# Tuning a helical minibinder against a GNAT acetyltransferase

The surface this binder covers lies where a helix of the target meets a few strands, one of them at the very start of the chain. Hydrophobic side chains fill its middle, and charged ones line its edges. The target is a GNAT family acetyltransferase from Bacteroidales, possibly just one domain of it.

Target sequence: MIRKGIFDDAAAIAEIFNYYVQTSTVIFSNTLLSADDMKQKLAPIVGQFPFYVWEEDGKVLGYCYAHKFHPDPVYAETWELTAYLDKNATGKGIGTKLLRFLIEQCRLAGAHTLVTFVTGGNEPCERMMTSLGFVQTGIIRQSGHKFNQYLDDVIYQLLL

Starting binder, 87 residues: MDELFRELEDLIENAKGYSEETKEKALEIVEEIYEKYAGGDPEKFWDGAIEFLIEVMRNPRRRKKAVIELVFDAIVLVTEEALEAQR

Modelled complex:
Amino acid sequence: MIRKGIFDDAAAIAEIFNYYVQTSTVIFSNTLLSADDMKQKLAPIVGQFPFYVWEEDGKVLGYCYAHKFHPDPVYAETWELTAYLDKNATGKGIGTKLLRFLIEQCRLAGAHTLVTFVTGGNEPCERMMTSLGFVQTGIIRQSGHKFNQYLDDVIYQLLL
Amino acid sequence: MDELFRELEDLIENAKGYSEETKEKALEIVEEIYEKYAGGDPEKFWDGAIEFLIEVMRNPRRRKKAVIELVFDAIVLVTEEALEAQR
Repeated sequence: MIRKGIFDDAAAIAEIFNYYVQTSTVIFSNTLLSADDMKQKLAPIVGQFPFYVWEEDGKVLGYCYAHKFHPDPVYAETWELTAYLDKNATGKGIGTKLLRFLIEQCRLAGAHTLVTFVTGGNEPCERMMTSLGFVQTGIIRQSGHKFNQYLDDVIYQLLL
Repeated sequence: MDELFRELEDLIENAKGYSEETKEKALEIVEEIYEKYAGGDPEKFWDGAIEFLIEVMRNPRRRKKAVIELVFDAIVLVTEEALEAQR
């Protein structure tokens, strides 16, 4: 079930984040985060941007939020989306429902443009972005380097 | 749209903002929707209630964010209590 994310979710969110850092290219980072590190990452988000978790039986199985695309005030209505699921919660439609809810919350809160970055070659995620109405607007080739391979950032936009 | 969901939509449009009175009214309406629609199936209730809220939010320019949050919180609370009652 979807509920508001809170600071006390930081430990569960860090566990999900760290799994993908260690095991995949979907997060362009090699740095594991503690619960306190994740609280710091969430600080500009909690109370400022839409932030939700998917919870079942007291366990956080996924999270999503919006955040600033760029600090300059001319970008104030352009938000970047982030969403990740626990490894055992994938393939059940949870990600799509979380993102549908987040998108409408962003619309309500005054976002004009939503942006997300998808690792090149992540075809399931790219199909999900297209199914949610996002359009590919660009590719930054070889912007990441992880697991001794160069990775592309594919840029998707939803104009609200 | 069902009459109970219309009542919930009317609350969203007409409430002056966040208040304990609005919170209590939102909870009362949401509880009645659960009883009438879900037949003891909190997952069916959740799915229908979230779809309703998504449709309401598609026109955010005229809706008070705080009231929509109260309605969402009521949906979460009723669903969690119903799931707990089935354990």

The binder lays helix 3 mainly along the target's helix, around Phe101, and helix 4 mainly across its strands. Every structure and outcome here is a computer prediction, not a measurement. Each candidate is built from, and compared with, the best design so far, called the template.

## 1. W46Y and M57A

Together, W46Y and M57A are predicted to be very harmful. In the template, binder Trp46 rests on target Met1 and Ile2, while binder Met57 lies across target Phe101, Glu104, Gln105 and Leu108. The candidate has no reliable placement on the target. Alanine probably leaves a hollow, but the tyrosine may share the blame.

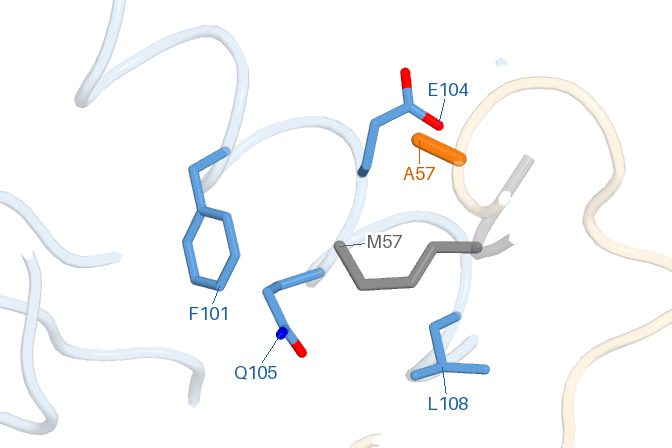
M57A on the template's pose near target Phe101, Glu104, Gln105 and Leu108, with the old side chain gray, the new one orange and target residues blue. Only one of the repeated predictions is pictured each time, with dashes for its possible hydrogen bonds; a bond that most other predictions lack is treated as absent in the text.

## 2. V76P and R87L

With V76P and R87L, the design is predicted to bind far worse. Binder Val76 touches target Arg3, and the terminal Arg87 forms a salt bridge with target Asp57. No dependable pose survives. Proline may distort helix 4, and leucine cannot keep the bridge.

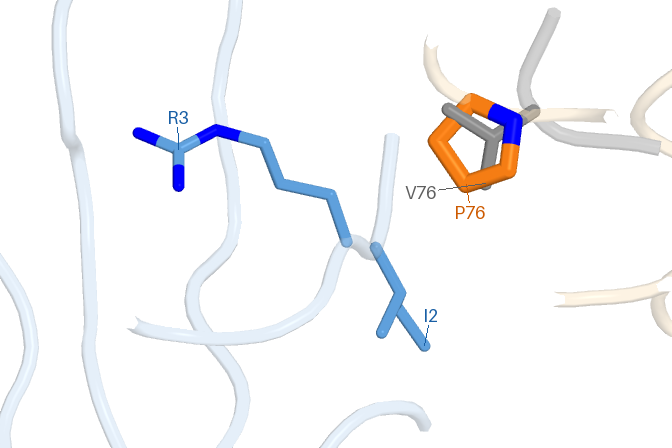
V76P on the template's pose, beside target Ile2 and Arg3.

## 3. E51D and M57F

E51D with M57F is expected to reduce affinity sharply. Aspartate keeps the charge that pairs binder Glu51 with target Arg100, but has less reach. Phenylalanine puts a rigid ring where flexible Met57 follows the target's helix. Either could explain why no convincing complex forms.

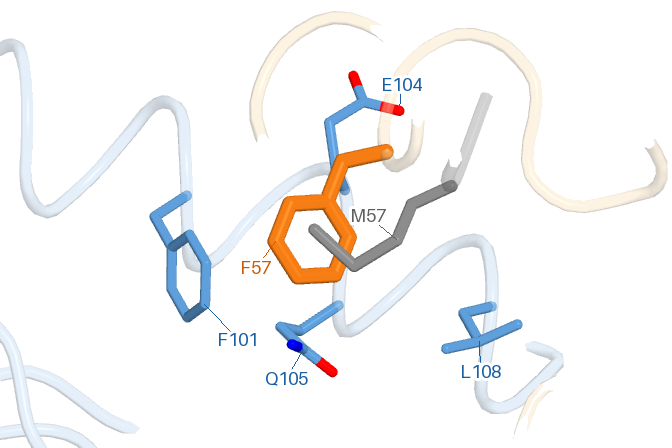
M57F on the template's pose, facing target Phe101, Glu104, Gln105 and Leu108.

## 4. K16E and E80R

The candidate carrying K16E and E80R is predicted to bind better. Binder position 16, in a loop, has no lasting target contact either way. On helix 4, Glu80 sits near target Glu55, a like charge. Arginine removes that pairing, though it approaches the positive target Arg3 instead. Relief of the acidic repulsion is plausible, but neither mutation is tested alone. Both enter the template.

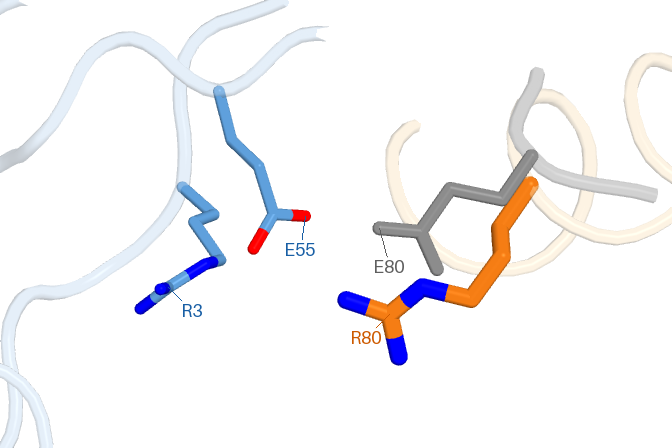
E80R with target Arg3 and Glu55.

## 5. E51R and F72Y

Combining E51R and F72Y gives a design far inferior by the score, with no trustworthy pose. Arginine at binder position 51 would face target Arg100, turning attraction into repulsion. Binder Phe72, on helix 4, nestles among target Ile2, Lys4, Tyr52 and Phe101, where an added hydroxyl may lack room or a partner.

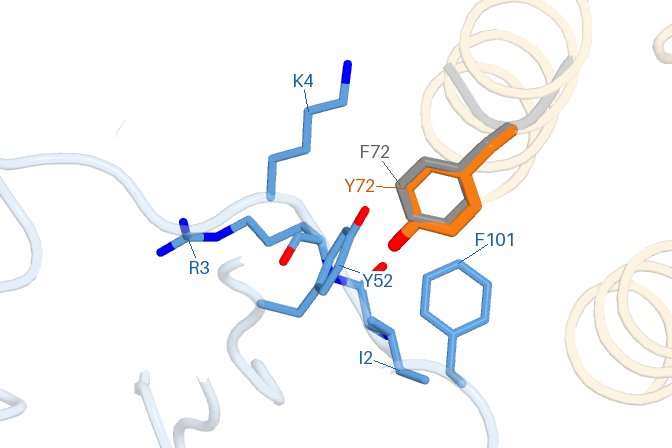
F72Y on the template's pose, among target Ile2, Arg3, Lys4, Tyr52 and Phe101.

## 6. D47A and E51S

D47A and E51S are predicted to be strongly harmful as a pair. On helix 3, Asp47 only grazes target Lys97 in this template, while Glu51 bridges to target Arg100. Stripping both acids leaves those positive residues without these partners, which may be why the binder finds no settled position.

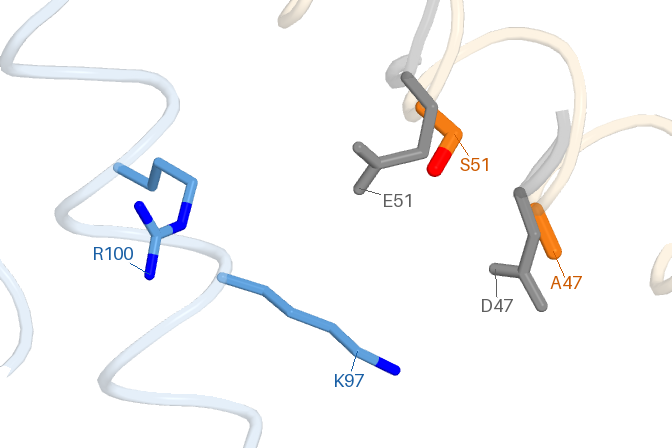
E51S and D47A opposite target Lys97 and Arg100.

## 7. W46H

On its own, W46H is expected to enhance affinity. Like tryptophan, histidine at this helix 3 position lies against target Met1 and Ile2, but it adds a hydrogen bond to the backbone of Ile2. Elsewhere, binder Leu53 now meets target Phe101, and binder Phe72 and Val76 reach target Arg3. The small polar ring seems to anchor the strand and let the helices seat more closely. His46 joins the template.

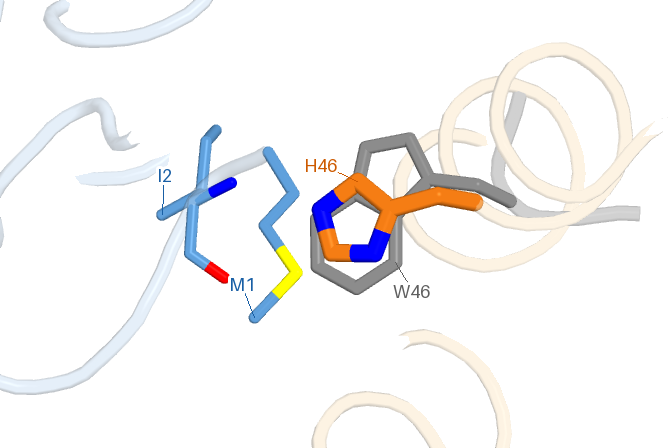
W46H beside target Met1 and Ile2.

## 8. F5L

F5L is predicted to be harmless, with no real gain. Neither side chain at this helix 1 position holds a contact with the target. Binder Val76 picks up target Met1, to no evident benefit, and the template keeps Phe5.

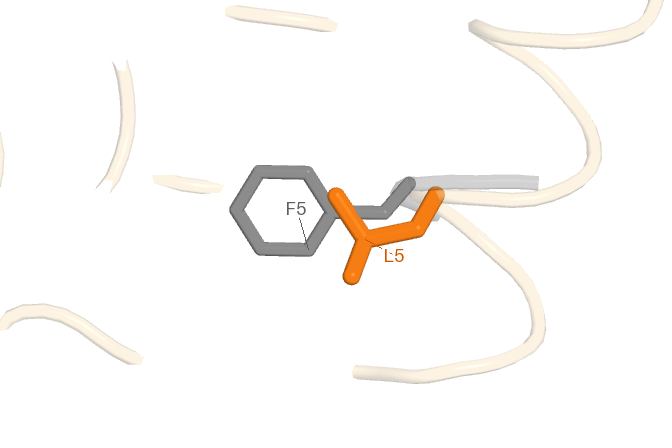
F5L, with no target residue near enough to draw.

## 9. F72W and R80Q

Predicted binding is much worse with F72W and R80Q. Binder Trp72 touches the same target residues as phenylalanine, but binder Leu53 loses target Phe101 and Val76 loses target Arg3, as though the larger ring props the surfaces apart. In the template, Arg80 now touches target Met1 and bridges to Glu55. Glutamine keeps the Met1 contact and avoids the like charge of Arg3, but gives up the bridge. Both mutations could contribute.

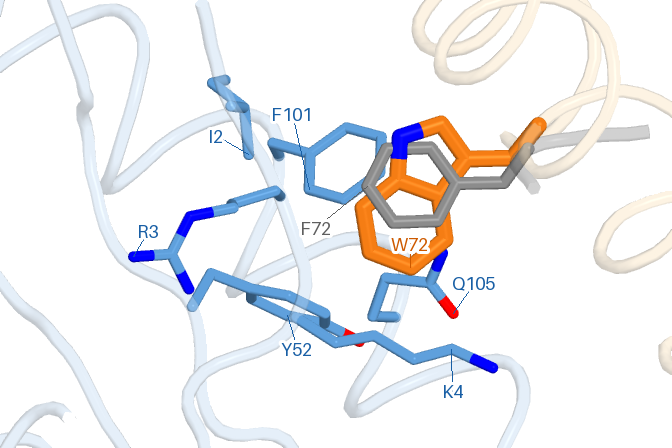
F72W among target Ile2, Arg3, Lys4, Tyr52, Phe101 and Gln105.

## 10. I54L and F72Y

Pairing I54L with F72Y is expected to reduce affinity greatly. Binder Ile54, on helix 3, presses against target Arg100 and Phe101, and leucine's different branching may fit less well. Tyrosine again adds a hydroxyl to the largely hydrophobic site at position 72. The resulting pose is too uncertain to tell their effects apart.

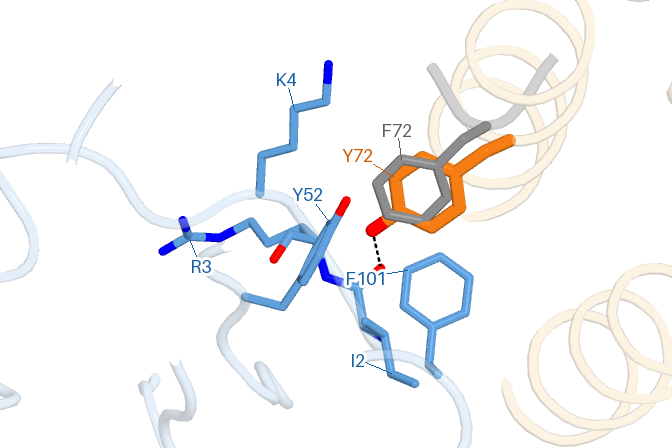
F72Y with target Ile2, Arg3, Lys4, Tyr52 and Phe101.

## 11. R80K

R80K is predicted to leave binding about the same. Like the binder's arginine, lysine touches target Met1, sits near Arg3 and forms a salt bridge with Glu55. Either long, positive side chain appears to serve. Arg80 stays.

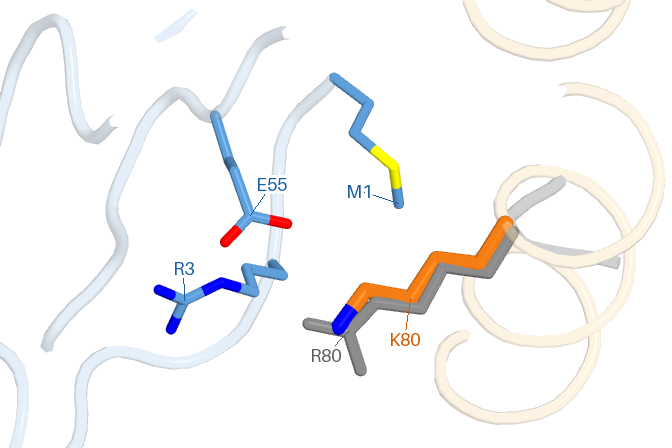
R80K alongside target Met1, Arg3 and Glu55.

## 12. L27R

By the score, L27R is level with the template. This helix 2 position has no persistent target contact as leucine or arginine, which probably explains its tolerance of a new charge. The mutation is not kept.

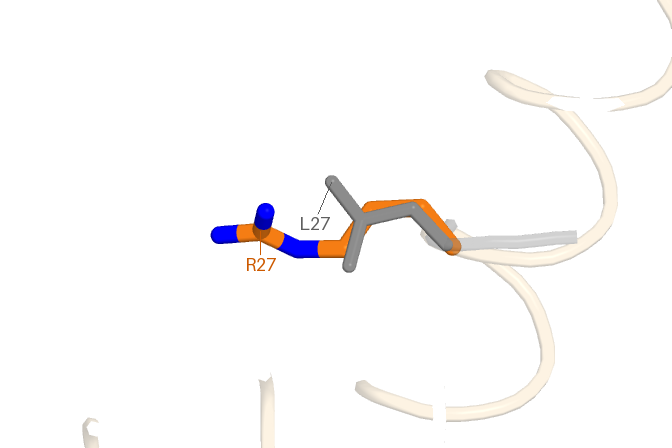
L27R, with no target residue close enough to show.

## 13. L53I

The single mutation L53I is predicted to bind worse. Leu53, on helix 3, sits against target Phe101, whereas isoleucine only brushes it. The binder's loop residue Arg63 also loses its contacts with target Arg107 and Leu108. Branching closer to the backbone apparently costs useful reach, even with the same size and hydrophobicity.

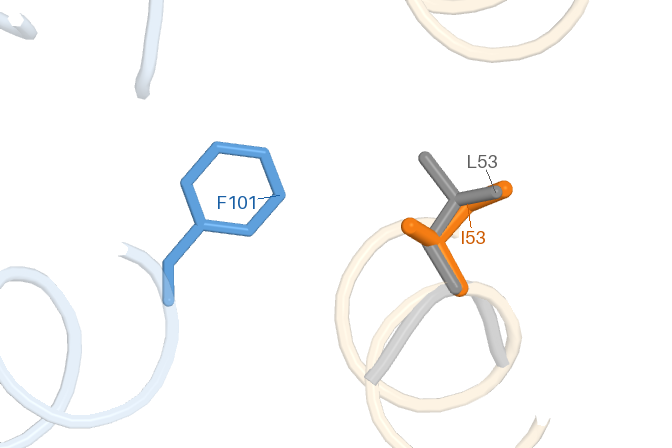
L53I next to target Phe101.

## 14. A38K and N59D

A38K plus N59D is predicted to be helpful. Both are binder loop positions with no sustained target contact before or after. Target Met1 gains binder Val76 as a neighbor and loses Arg80, but the contacts do not explain the improvement. Both mutations pass into the template.

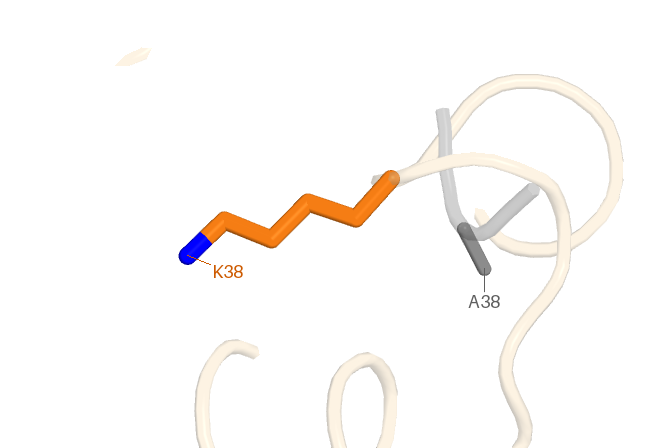
A38K, with no target residue within drawing range.

## 15. D47K and F72Y

A candidate with D47K and F72Y is predicted to bind far worse, and has no credible pose. Binder Asp47 forms a salt bridge with target Lys97 in this template, so lysine would set like charges face to face. Tyr72 has now accompanied large losses with different partners, making its hydroxyl a suspect, though it is never isolated.

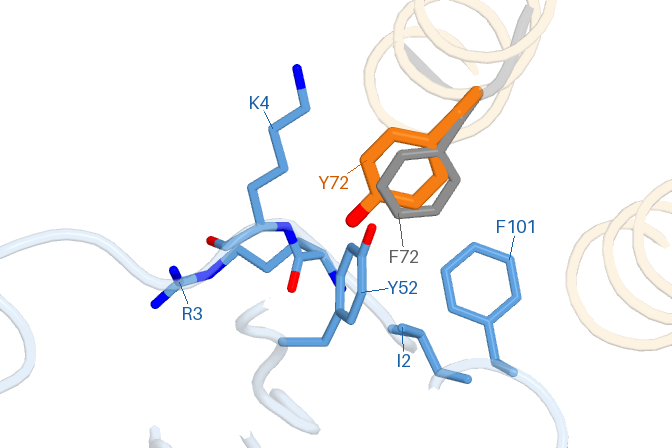
F72Y on the template's pose, surrounded by target Ile2, Arg3, Lys4, Tyr52 and Phe101.

## 16. L53E and F72I

L53E together with F72I is expected to reduce affinity severely. Binder Leu53 and Phe72 both contact target Phe101. Glutamate brings a charge to that hydrophobic patch, and isoleucine removes the ring that also reaches the target's strands. Either could account for the lack of a well-defined complex.

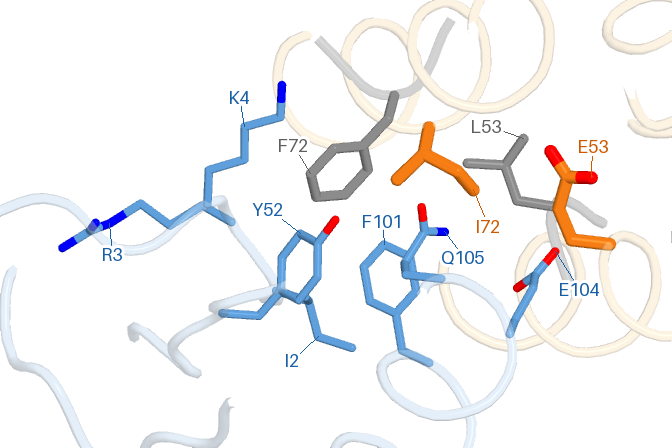
F72I and L53E near target Ile2, Arg3, Lys4, Tyr52, Phe101, Glu104 and Gln105.

## The resulting design

The best design is candidate 14, carrying K16E, A38K, W46H, N59D and E80R. It is predicted to bind far better than the starting binder, with a confidently modelled interface.

Final sequence: MDELFRELEDLIENAEGYSEETKEKALEIVEEIYEKYKGGDPEKFHDGAIEFLIEVMRDPRRRKKAVIELVFDAIVLVTREALEAQR

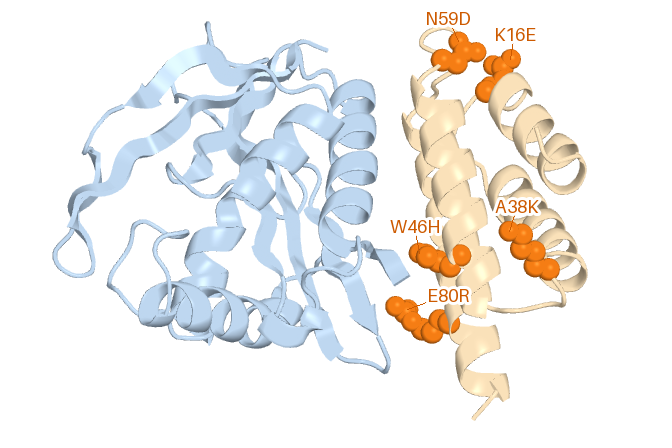
The whole final complex, with the target pale blue, the binder pale orange and side chains that differ from the start as orange spheres.

## What this target wants

The predictions favor a closely fitted hydrophobic center: binder Ile50, Leu53, Ile54, Met57 and Phe72 around target Phe101, with Ile68 against target Leu108. At the target's first strand, they favor a small polar ring, His46, that hydrogen-bonds to the backbone, while binder Val76 and Thr79 cover target Met1.

Around the edge, they favor complementary charges. Binder Asp47 and Glu51 meet target Lys97 and Arg100, binder Glu69 and Asp73 meet target Lys4, and binder Arg58 meets target Glu104. Arginine or lysine at position 80 pairs with target Glu55.

The predictions argue against isoleucine at position 53. On weaker evidence, drawn from paired mutations, they also discourage replacing Phe72, Met57 or Ile54, altering the acids at 47 and 51, placing a charge in the hydrophobic center, or putting proline in helix 4.